We start with a nanobody bound, in a model, to a DUF6843 domain-containing protein from Bacillales. Every structure and outcome here is computed, with no experiment to confirm it.

The target: MLIVNSGSPDFRAINYYLPKEFEGCAVILYNQKDASPLTISNDKEIDIIFDENGFFKTSSPKDFGWQSEDDSGYHKANYFSGGTPLAKKDIHSHNSGSYGGDNAEDIQHESISVKTKDACQADLVINIIENNLK

The starting nanobody: QVQLQESGGGLVQPGGSLRLSCAASGRTFGFKFRSWFRQAPGKEREFVAVATLDKPVTFYADSVQGRFTVSRDDAKNTVYLQMNSLKPEDTAVYYCAISAEGGFYGEGAYWGQGTQVTVSS

Predicted structure:
Amino acid sequence: MLIVNSGSPDFRAINYYLPKEFEGCAVILYNQKDASPLTISNDKEIDIIFDENGFFKTSSPKDFGWQSEDDSGYHKANYFSGGTPLAKKDIHSHNSGSYGGDNAEDIQHESISVKTKDACQADLVINIIENNLK
Amino acid sequence: QVQLQESGGGLVQPGGSLRLSCAASGRTFGFKFRSWFRQAPGKEREFVAVATLDKPVTFYADSVQGRFTVSRDDAKNTVYLQMNSLKPEDTAVYYCAISAEGGFYGEGAYWGQGTQVTVSS
Repeated sequence: MLIVNSGSPDFRAINYYLPKEFEGCAVILYNQKDASPLTISNDKEIDIIFDENGFFKTSSPKDFGWQSEDDSGYHKANYFSGGTPLAKKDIHSHNSGSYGGDNAEDIQHESISVKTKDACQADLVINIIENNLK
Repeated sequence: QVQLQESGGGLVQPGGSLRLSCAASGRTFGFKFRSWFRQAPGKEREFVAVATLDKPVTFYADSVQGRFTVSRDDAKNTVYLQMNSLKPEDTAVYYCAISAEGGFYGEGAYWGQGTQVTVSS
């Protein structure tokens, strides 16, 4: 659930497109130089389109589109499966974090547990990240 | 035996900051995850943040991302939670936990006694 705060980014929502009937742990990996950057649409939205395994990577940082370093990063999140909106109850968790240390080269990540509680576990997400690092 | 002691809780106004500490002692070998959870009155305990000792990895619940930072001091076997831009919704008892397995739900964890954080105008 998203709560609107002061400090608004250049976009108003992020749309998370999961494969049809996806159930499990969806993972986003930021700061991947061999991947495409994020873009902000004319409607001021960012689209994240997961592959068949629930994985997405981008060269952009997680704070792409934020207005300042004081920006909380708060935004509206919309979730879809096969083009159909998912019920909020089907998103059991949406966590974020970093991998690599405390400098500008840190790799940021997100993980989303879809339909199954505990679909994402920290060990699983770490393994997915490490298998996809460049 | 494992013992965890949280400290640093208190009363703070909205927009304020607090830094929580959790010192671990005893036989902590193998418990690589250092986690923070919280529980507000009448609500279920919820995940806040976690760091691992063996890798440079952190995780945050969406509700605290960008405002809270987990860090550690390995020499003191201590984990910290820096809480900035506090809101009334952050009012809860904050628990430190350690575990050997992934820690988003607290299964298999050892828990501290908790420290109260109250955010009120």

Numbering runs sequentially along each chain, not by an antibody scheme. The nanobody's Thr58 and Tyr60 pair backbones with a target strand at Ser98 and Ser96. Between them, Phe59 of CDR2 rests against target His109 and a helix bearing Ala122, Val125 and Ile126. CDR1 and CDR3 gather near that helix's start.

## Positions 58, 102 and 104

We first change threonine 58 to alanine, glycine 102 to isoleucine and phenylalanine 104 to methionine. The originals contact target Ser98 and His109, Asp123, and Cys120 through Ala122, respectively. The predicted grip loosens sharply. No reliable pose emerges, perhaps partly because isoleucine crowds the loop.

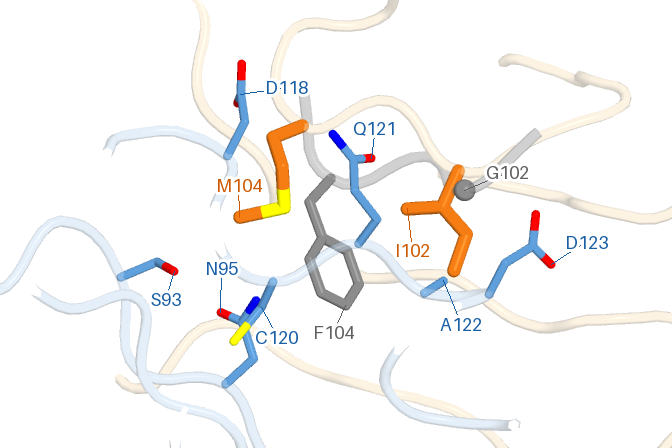
Phenylalanine 104 to methionine and glycine 102 to isoleucine, overlaid on the earlier pose (old side chains gray, new orange), near target Cys120 through Asp123 (blue). Dashes in these pictures mark polar contacts in a single prediction; the discussion ignores those that don't recur across predictions.

## Positions 31, 58 and 105

Next come phenylalanine 31 to leucine, threonine 58 to arginine and tyrosine 105 to asparagine. Phe31 has no steady partner, Thr58 bonds to target Ser98, and Tyr105 leans on target Lys117 and Asp118. Predicted affinity exceeds the starting design's, so we keep all three. Arg58 retains the backbone bonds, while Asn105 gains a hydrogen bond to target Asp118, a plausible contributor.

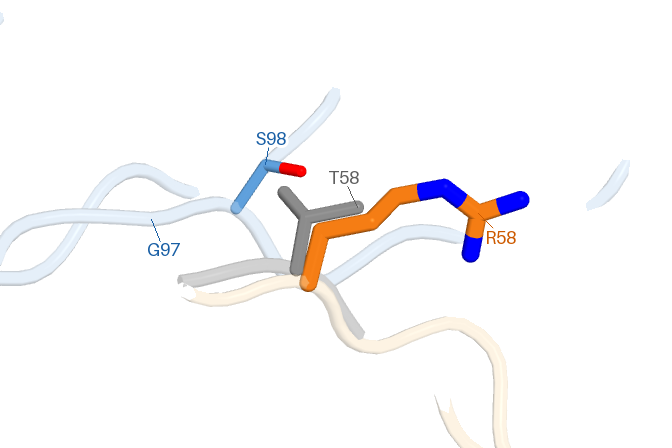
Threonine 58 to arginine, beside target Gly97 and Ser98.

## Positions 52, 56 and 105

Now take threonine 52 to isoleucine, proline 56 to leucine and asparagine 105 to glutamate. Thr52 grazes target Ile126, Pro56 meets target Tyr99 and Gly100, and Asn105 holds target Asp118. Modelled engagement is greatly reduced, with no dependable pose. Glutamate may repel that aspartate, and losing proline may slacken CDR2.

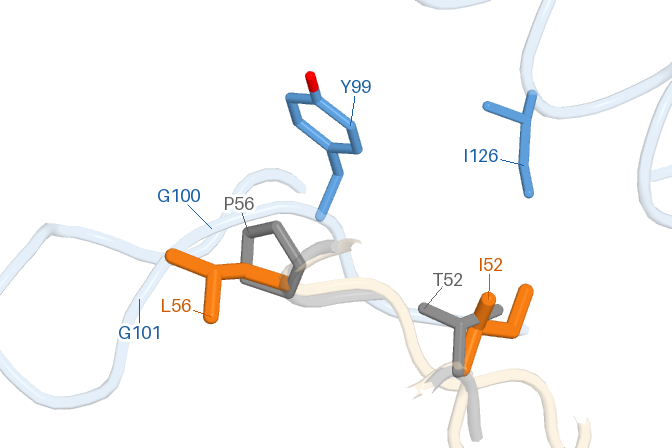
Proline 56 to leucine and threonine 52 to isoleucine, near target Tyr99, Gly100 and Ile126.

## Positions 58, 104 and 105

Arginine 58 to threonine, phenylalanine 104 to glutamine and asparagine 105 to alanine alter the partners of target Ser98, Cys120 through Ala122, and Asp118. The computed hold is far looser. Threonine recovers its extra bonds, but Gln104 only skims the surface and Ala105 cannot make asparagine's hydrogen bond, suggesting costly losses in CDR3.

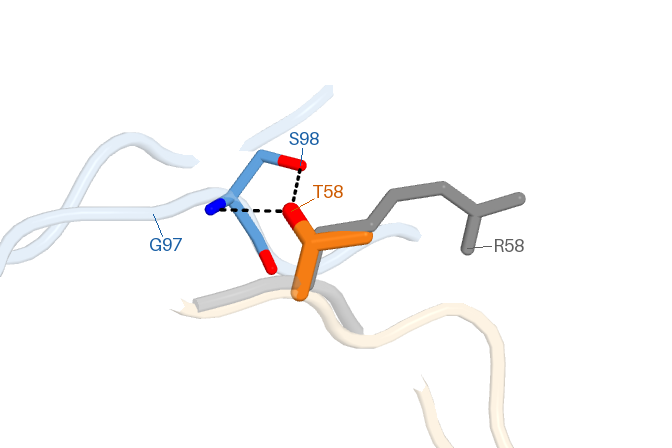
Arginine 58 to threonine, beside target Gly97 and Ser98.

## Positions 57, 58 and 59

Consider valine 57 to leucine, arginine 58 to asparagine and phenylalanine 59 to tyrosine, a stretch touching target Ser98, Tyr99, His109 and the helix. Expected affinity trails far behind the best design so far. Without a trustworthy pose, we can only suspect crowding between strand and helix.

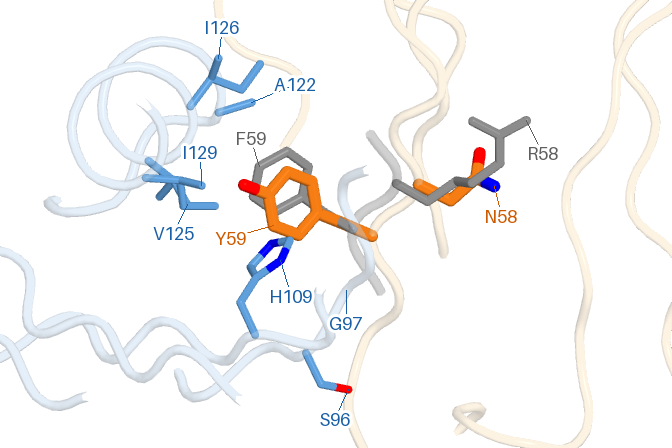
Phenylalanine 59 to tyrosine and arginine 58 to asparagine, near target Gly97, His109 and Val125.

## Positions 34 and 103

Here we change arginine 34 to methionine and glycine 103 to tyrosine. Arg34 makes no lasting contact, and Gly103 brushes target Gln121 and Ala122. Predicted engagement improves, and both mutations stay. Tyr103 lies against target Gln121, which may help, although CDR2 loses some packing and Met34 could act indirectly.

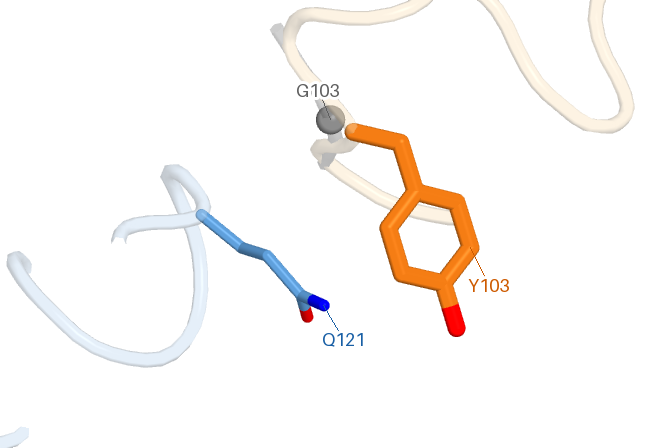
Glycine 103 to tyrosine, beside target Gln121.

## Positions 33, 59 and 105

This design combines phenylalanine 33 to methionine, phenylalanine 59 to tryptophan and asparagine 105 to arginine. Both rings touch the target helix, and the asparagine bonds to target Asp118. The modelled grip slackens severely, leaving no convincing pose. Tryptophan may be too large for its site.

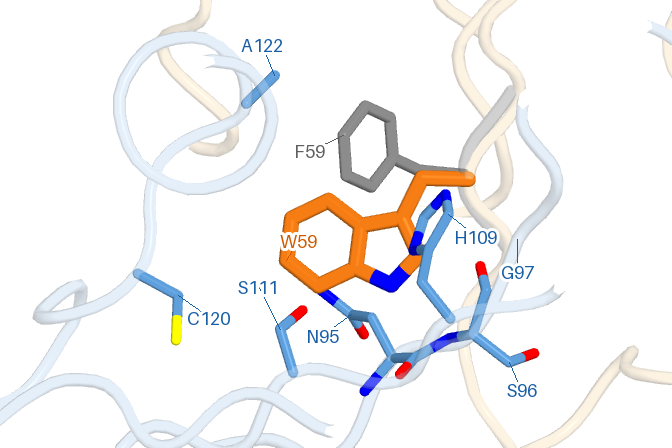
Phenylalanine 59 to tryptophan, overlaid on the earlier pose near target His109 and Ala122.

## Positions 58 and 101

We try arginine 58 to serine and glutamate 101 to glycine. Arg58 pairs with target Ser98, while Glu101 sits near the similarly charged target Asp123. Predicted affinity falls below the best design so far. Serine adds hydrogen bonds and glycine removes the like charge, so the contacts don't explain this.

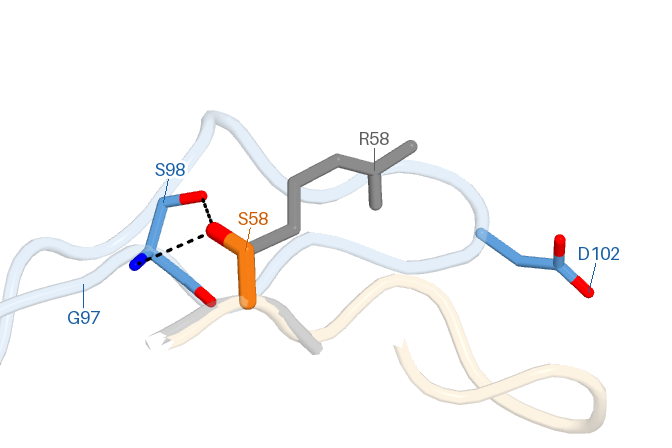
Arginine 58 to serine, near target Gly97, Ser98 and Asp102.

## Positions 33, 101 and 104

Next are phenylalanine 33 to isoleucine, glutamate 101 to leucine and phenylalanine 104 to leucine, all bordering the target stretch from Cys120 to Asp123. Computed engagement drops steeply, and the pose is uncertain. Leucine may be a poor substitute for Phe104's broad face, though that mutation isn't isolated.

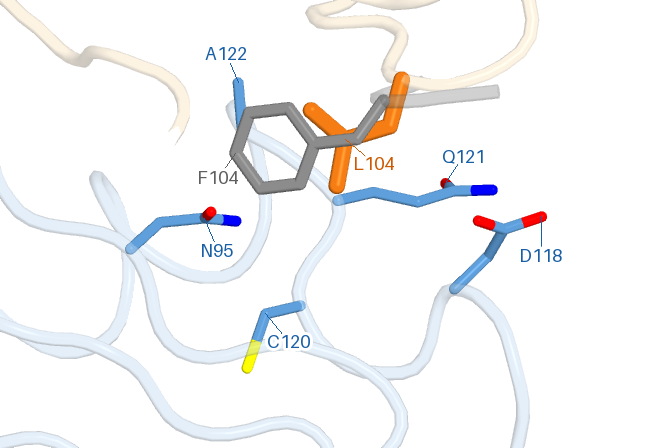
Phenylalanine 104 to leucine, near target Cys120, Gln121 and Ala122.

## Positions 55, 57 and 103

Take lysine 55 to glutamate, valine 57 to lysine and tyrosine 103 to glycine. Lys55 forms a salt bridge with target Glu130, Val57 touches target Tyr99 and Ile126, and Tyr103 meets target Gln121. The predicted hold weakens greatly, with no reliable placement. Reversing the bridge's charge and putting lysine against nonpolar surface are likely culprits.

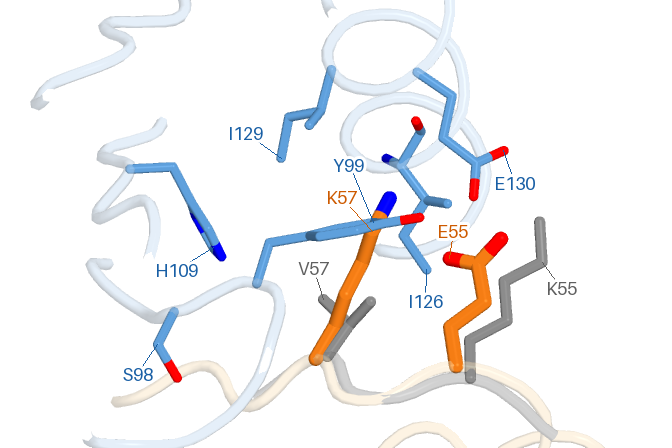
Valine 57 to lysine and lysine 55 to glutamate, overlaid on the earlier pose near target Tyr99, Ile126 and Glu130.

## Positions 58 and 59

Arginine 58 to glutamate and phenylalanine 59 to tyrosine change the residues facing target Ser98, His109 and the helix. Expected affinity falls far short of the best design so far. No clear pose forms; either the reversed charge or the added hydroxyl could be responsible.

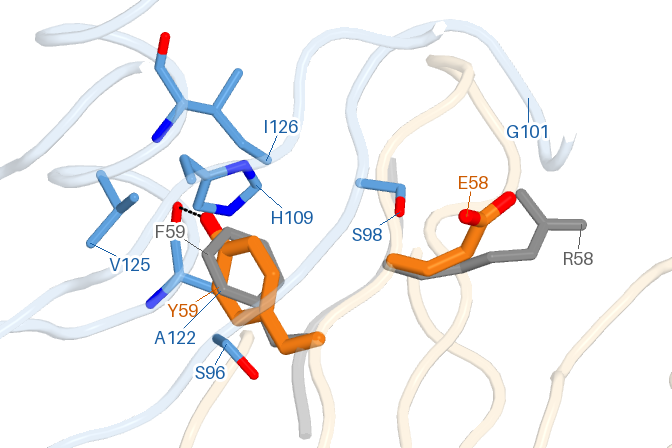
Phenylalanine 59 to tyrosine and arginine 58 to glutamate, near target Ser98, His109 and Val125.

## Positions 58 and 59 again

At those same contacts, we pair arginine 58 to glutamine with phenylalanine 59 to tyrosine. Modelled engagement is much reduced, and the pose is unresolved. Tyrosine has now fared badly beside three different neighbours, suggesting its hydroxyl suits this largely nonpolar site poorly, though each design also loses Arg58.

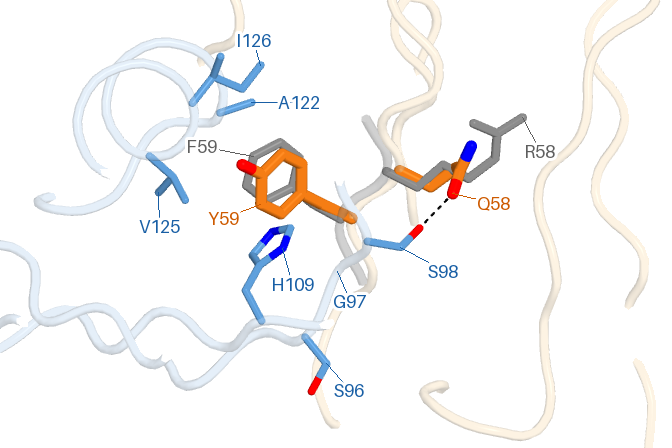
Phenylalanine 59 to tyrosine and arginine 58 to glutamine, near target Ser98, His109 and Ile126.

## Positions 56 and 59

Now come proline 56 to asparagine and phenylalanine 59 to leucine. The proline rests on target Gly100, the phenylalanine on target His109 and the helix. The computed grip loosens drastically. With no credible pose, lost loop rigidity and lost aromatic packing both remain possible causes.

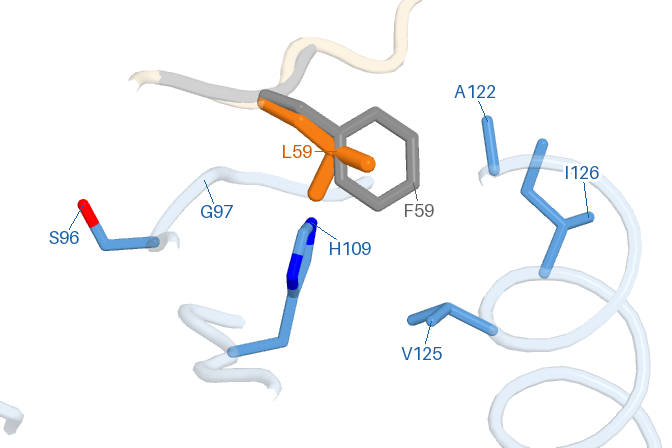
Phenylalanine 59 to leucine, overlaid on the earlier pose near target His109, Val125 and Ile126.

## Positions 103 and 104

Tyrosine 103 to arginine and phenylalanine 104 to leucine replace the rings around target Gln121. Predicted affinity lags far behind the best design so far, and placement is uncertain. A second setback involving Leu104 hints that this patch prefers phenylalanine.

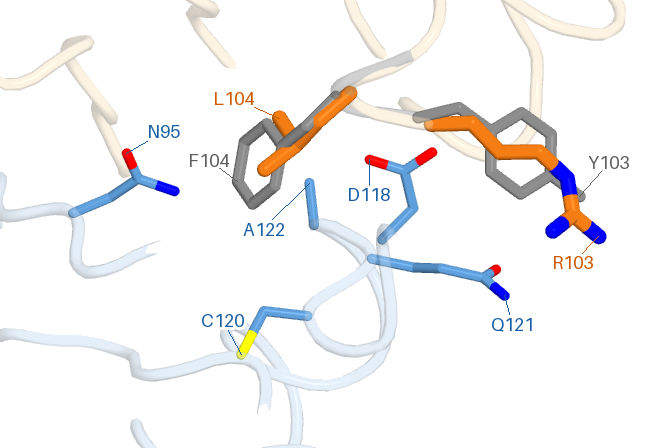
Phenylalanine 104 to leucine and tyrosine 103 to arginine, near target Cys120 through Ala122.

## Positions 33, 59 and 101

We change phenylalanine 33 to lysine, phenylalanine 59 to isoleucine and glutamate 101 to asparagine. The rings lie on the target helix, with the glutamate near its Asp123. Expected engagement is sharply reduced. Lys33 gains a salt bridge and Asn101 a backbone bond to that aspartate, but Ile59 misses target Ile126. The polar gains apparently cannot replace the rings' packing.

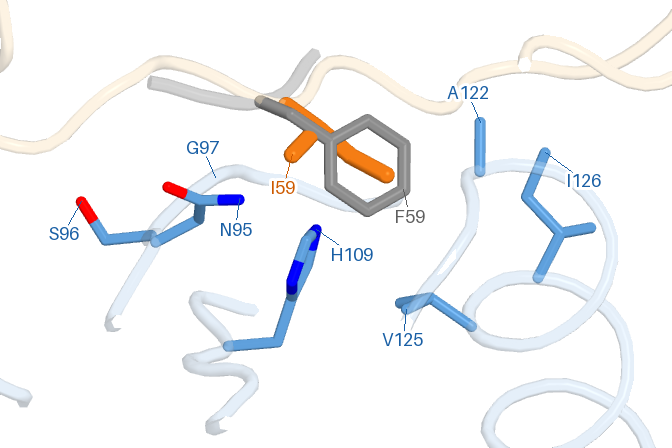
Phenylalanine 59 to isoleucine, near target His109, Ala122, Val125 and Ile126.

## Positions 33, 57 and 103

Consider phenylalanine 33 to isoleucine, valine 57 to alanine and tyrosine 103 to glycine. The originals touch target Ala122 and Asp123, Tyr99 and Ile126, and Gln121, respectively. The predicted grip tightens, and we keep all three. Ile33 makes little contact, Ala57 retains both partners, and Gly103's backbone bonds to target Gln121. The nanobody's Thr52, Lys55 and Pro56 gain packing, so smaller side chains may let it settle closer.

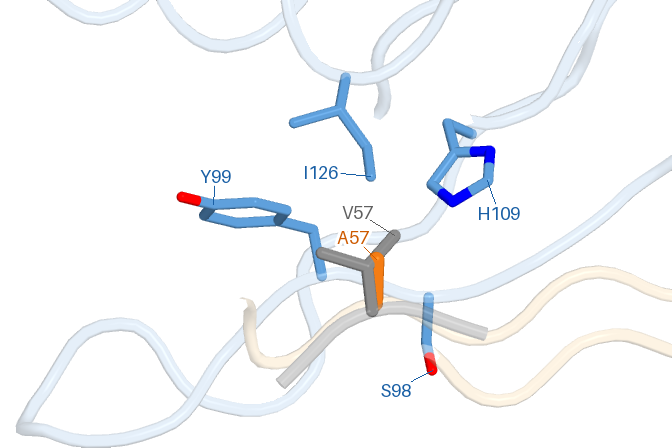
Valine 57 to alanine, near target Tyr99 and Ile126.

## Positions 56 and 102

Here we try proline 56 to glycine and glycine 102 to threonine. Pro56 meets target Tyr99 and Gly100, while Gly102's backbone bonds to target Ala122 and Asp123. Computed affinity is far below the best design so far, without a dependable pose. One loop may need proline's stiffness, or the other glycine's compactness.

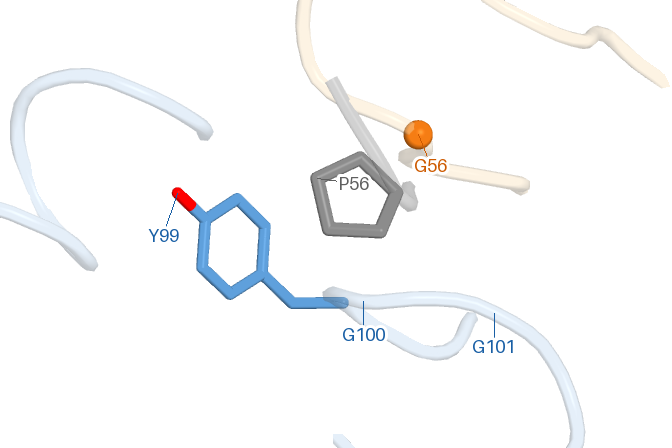
Proline 56 to glycine, near target Tyr99, Gly100 and Gly101.

## What this target wants

The best design overall carries Leu31, Ile33, Met34, Ala57, Arg58 and Asn105, and is predicted to bind far better than the start, in a confidently modelled pose.

Its sequence: QVQLQESGGGLVQPGGSLRLSCAASGRTFGLKIMSWFRQAPGKEREFVAVATLDKPARFYADSVQGRFTVSRDDAKNTVYLQMNSLKPEDTAVYYCAISAEGGFNGEGAYWGQGTQVTVSS

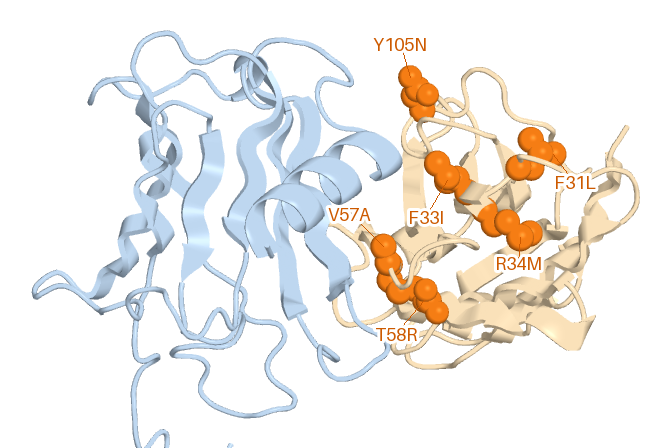
The final complex, target pale blue and nanobody pale orange, with side chains that differ from the start as orange spheres.

The predictions favor a binder whose backbone at 56, 58 and 60 pairs with target Gly100, Ser98 and Ser96. Along that stretch they prefer rigid Pro56, a small nonpolar residue at 57, Arg58, and Phe59 against target His109 and the helix, with Lys55 facing target Glu130. In CDR3 they favor glycine at 102, phenylalanine at 104 over target Cys120 through Ala122, and neutral asparagine at 105 to hydrogen-bond with target Asp118.

Because the mutations come in groups, these preferences are inferences. Still, the predictions argue against replacing the binder's Pro56, Phe59, Gly102 or Phe104, putting charge at 57, or placing acids at 55 and 105, opposite the target's own.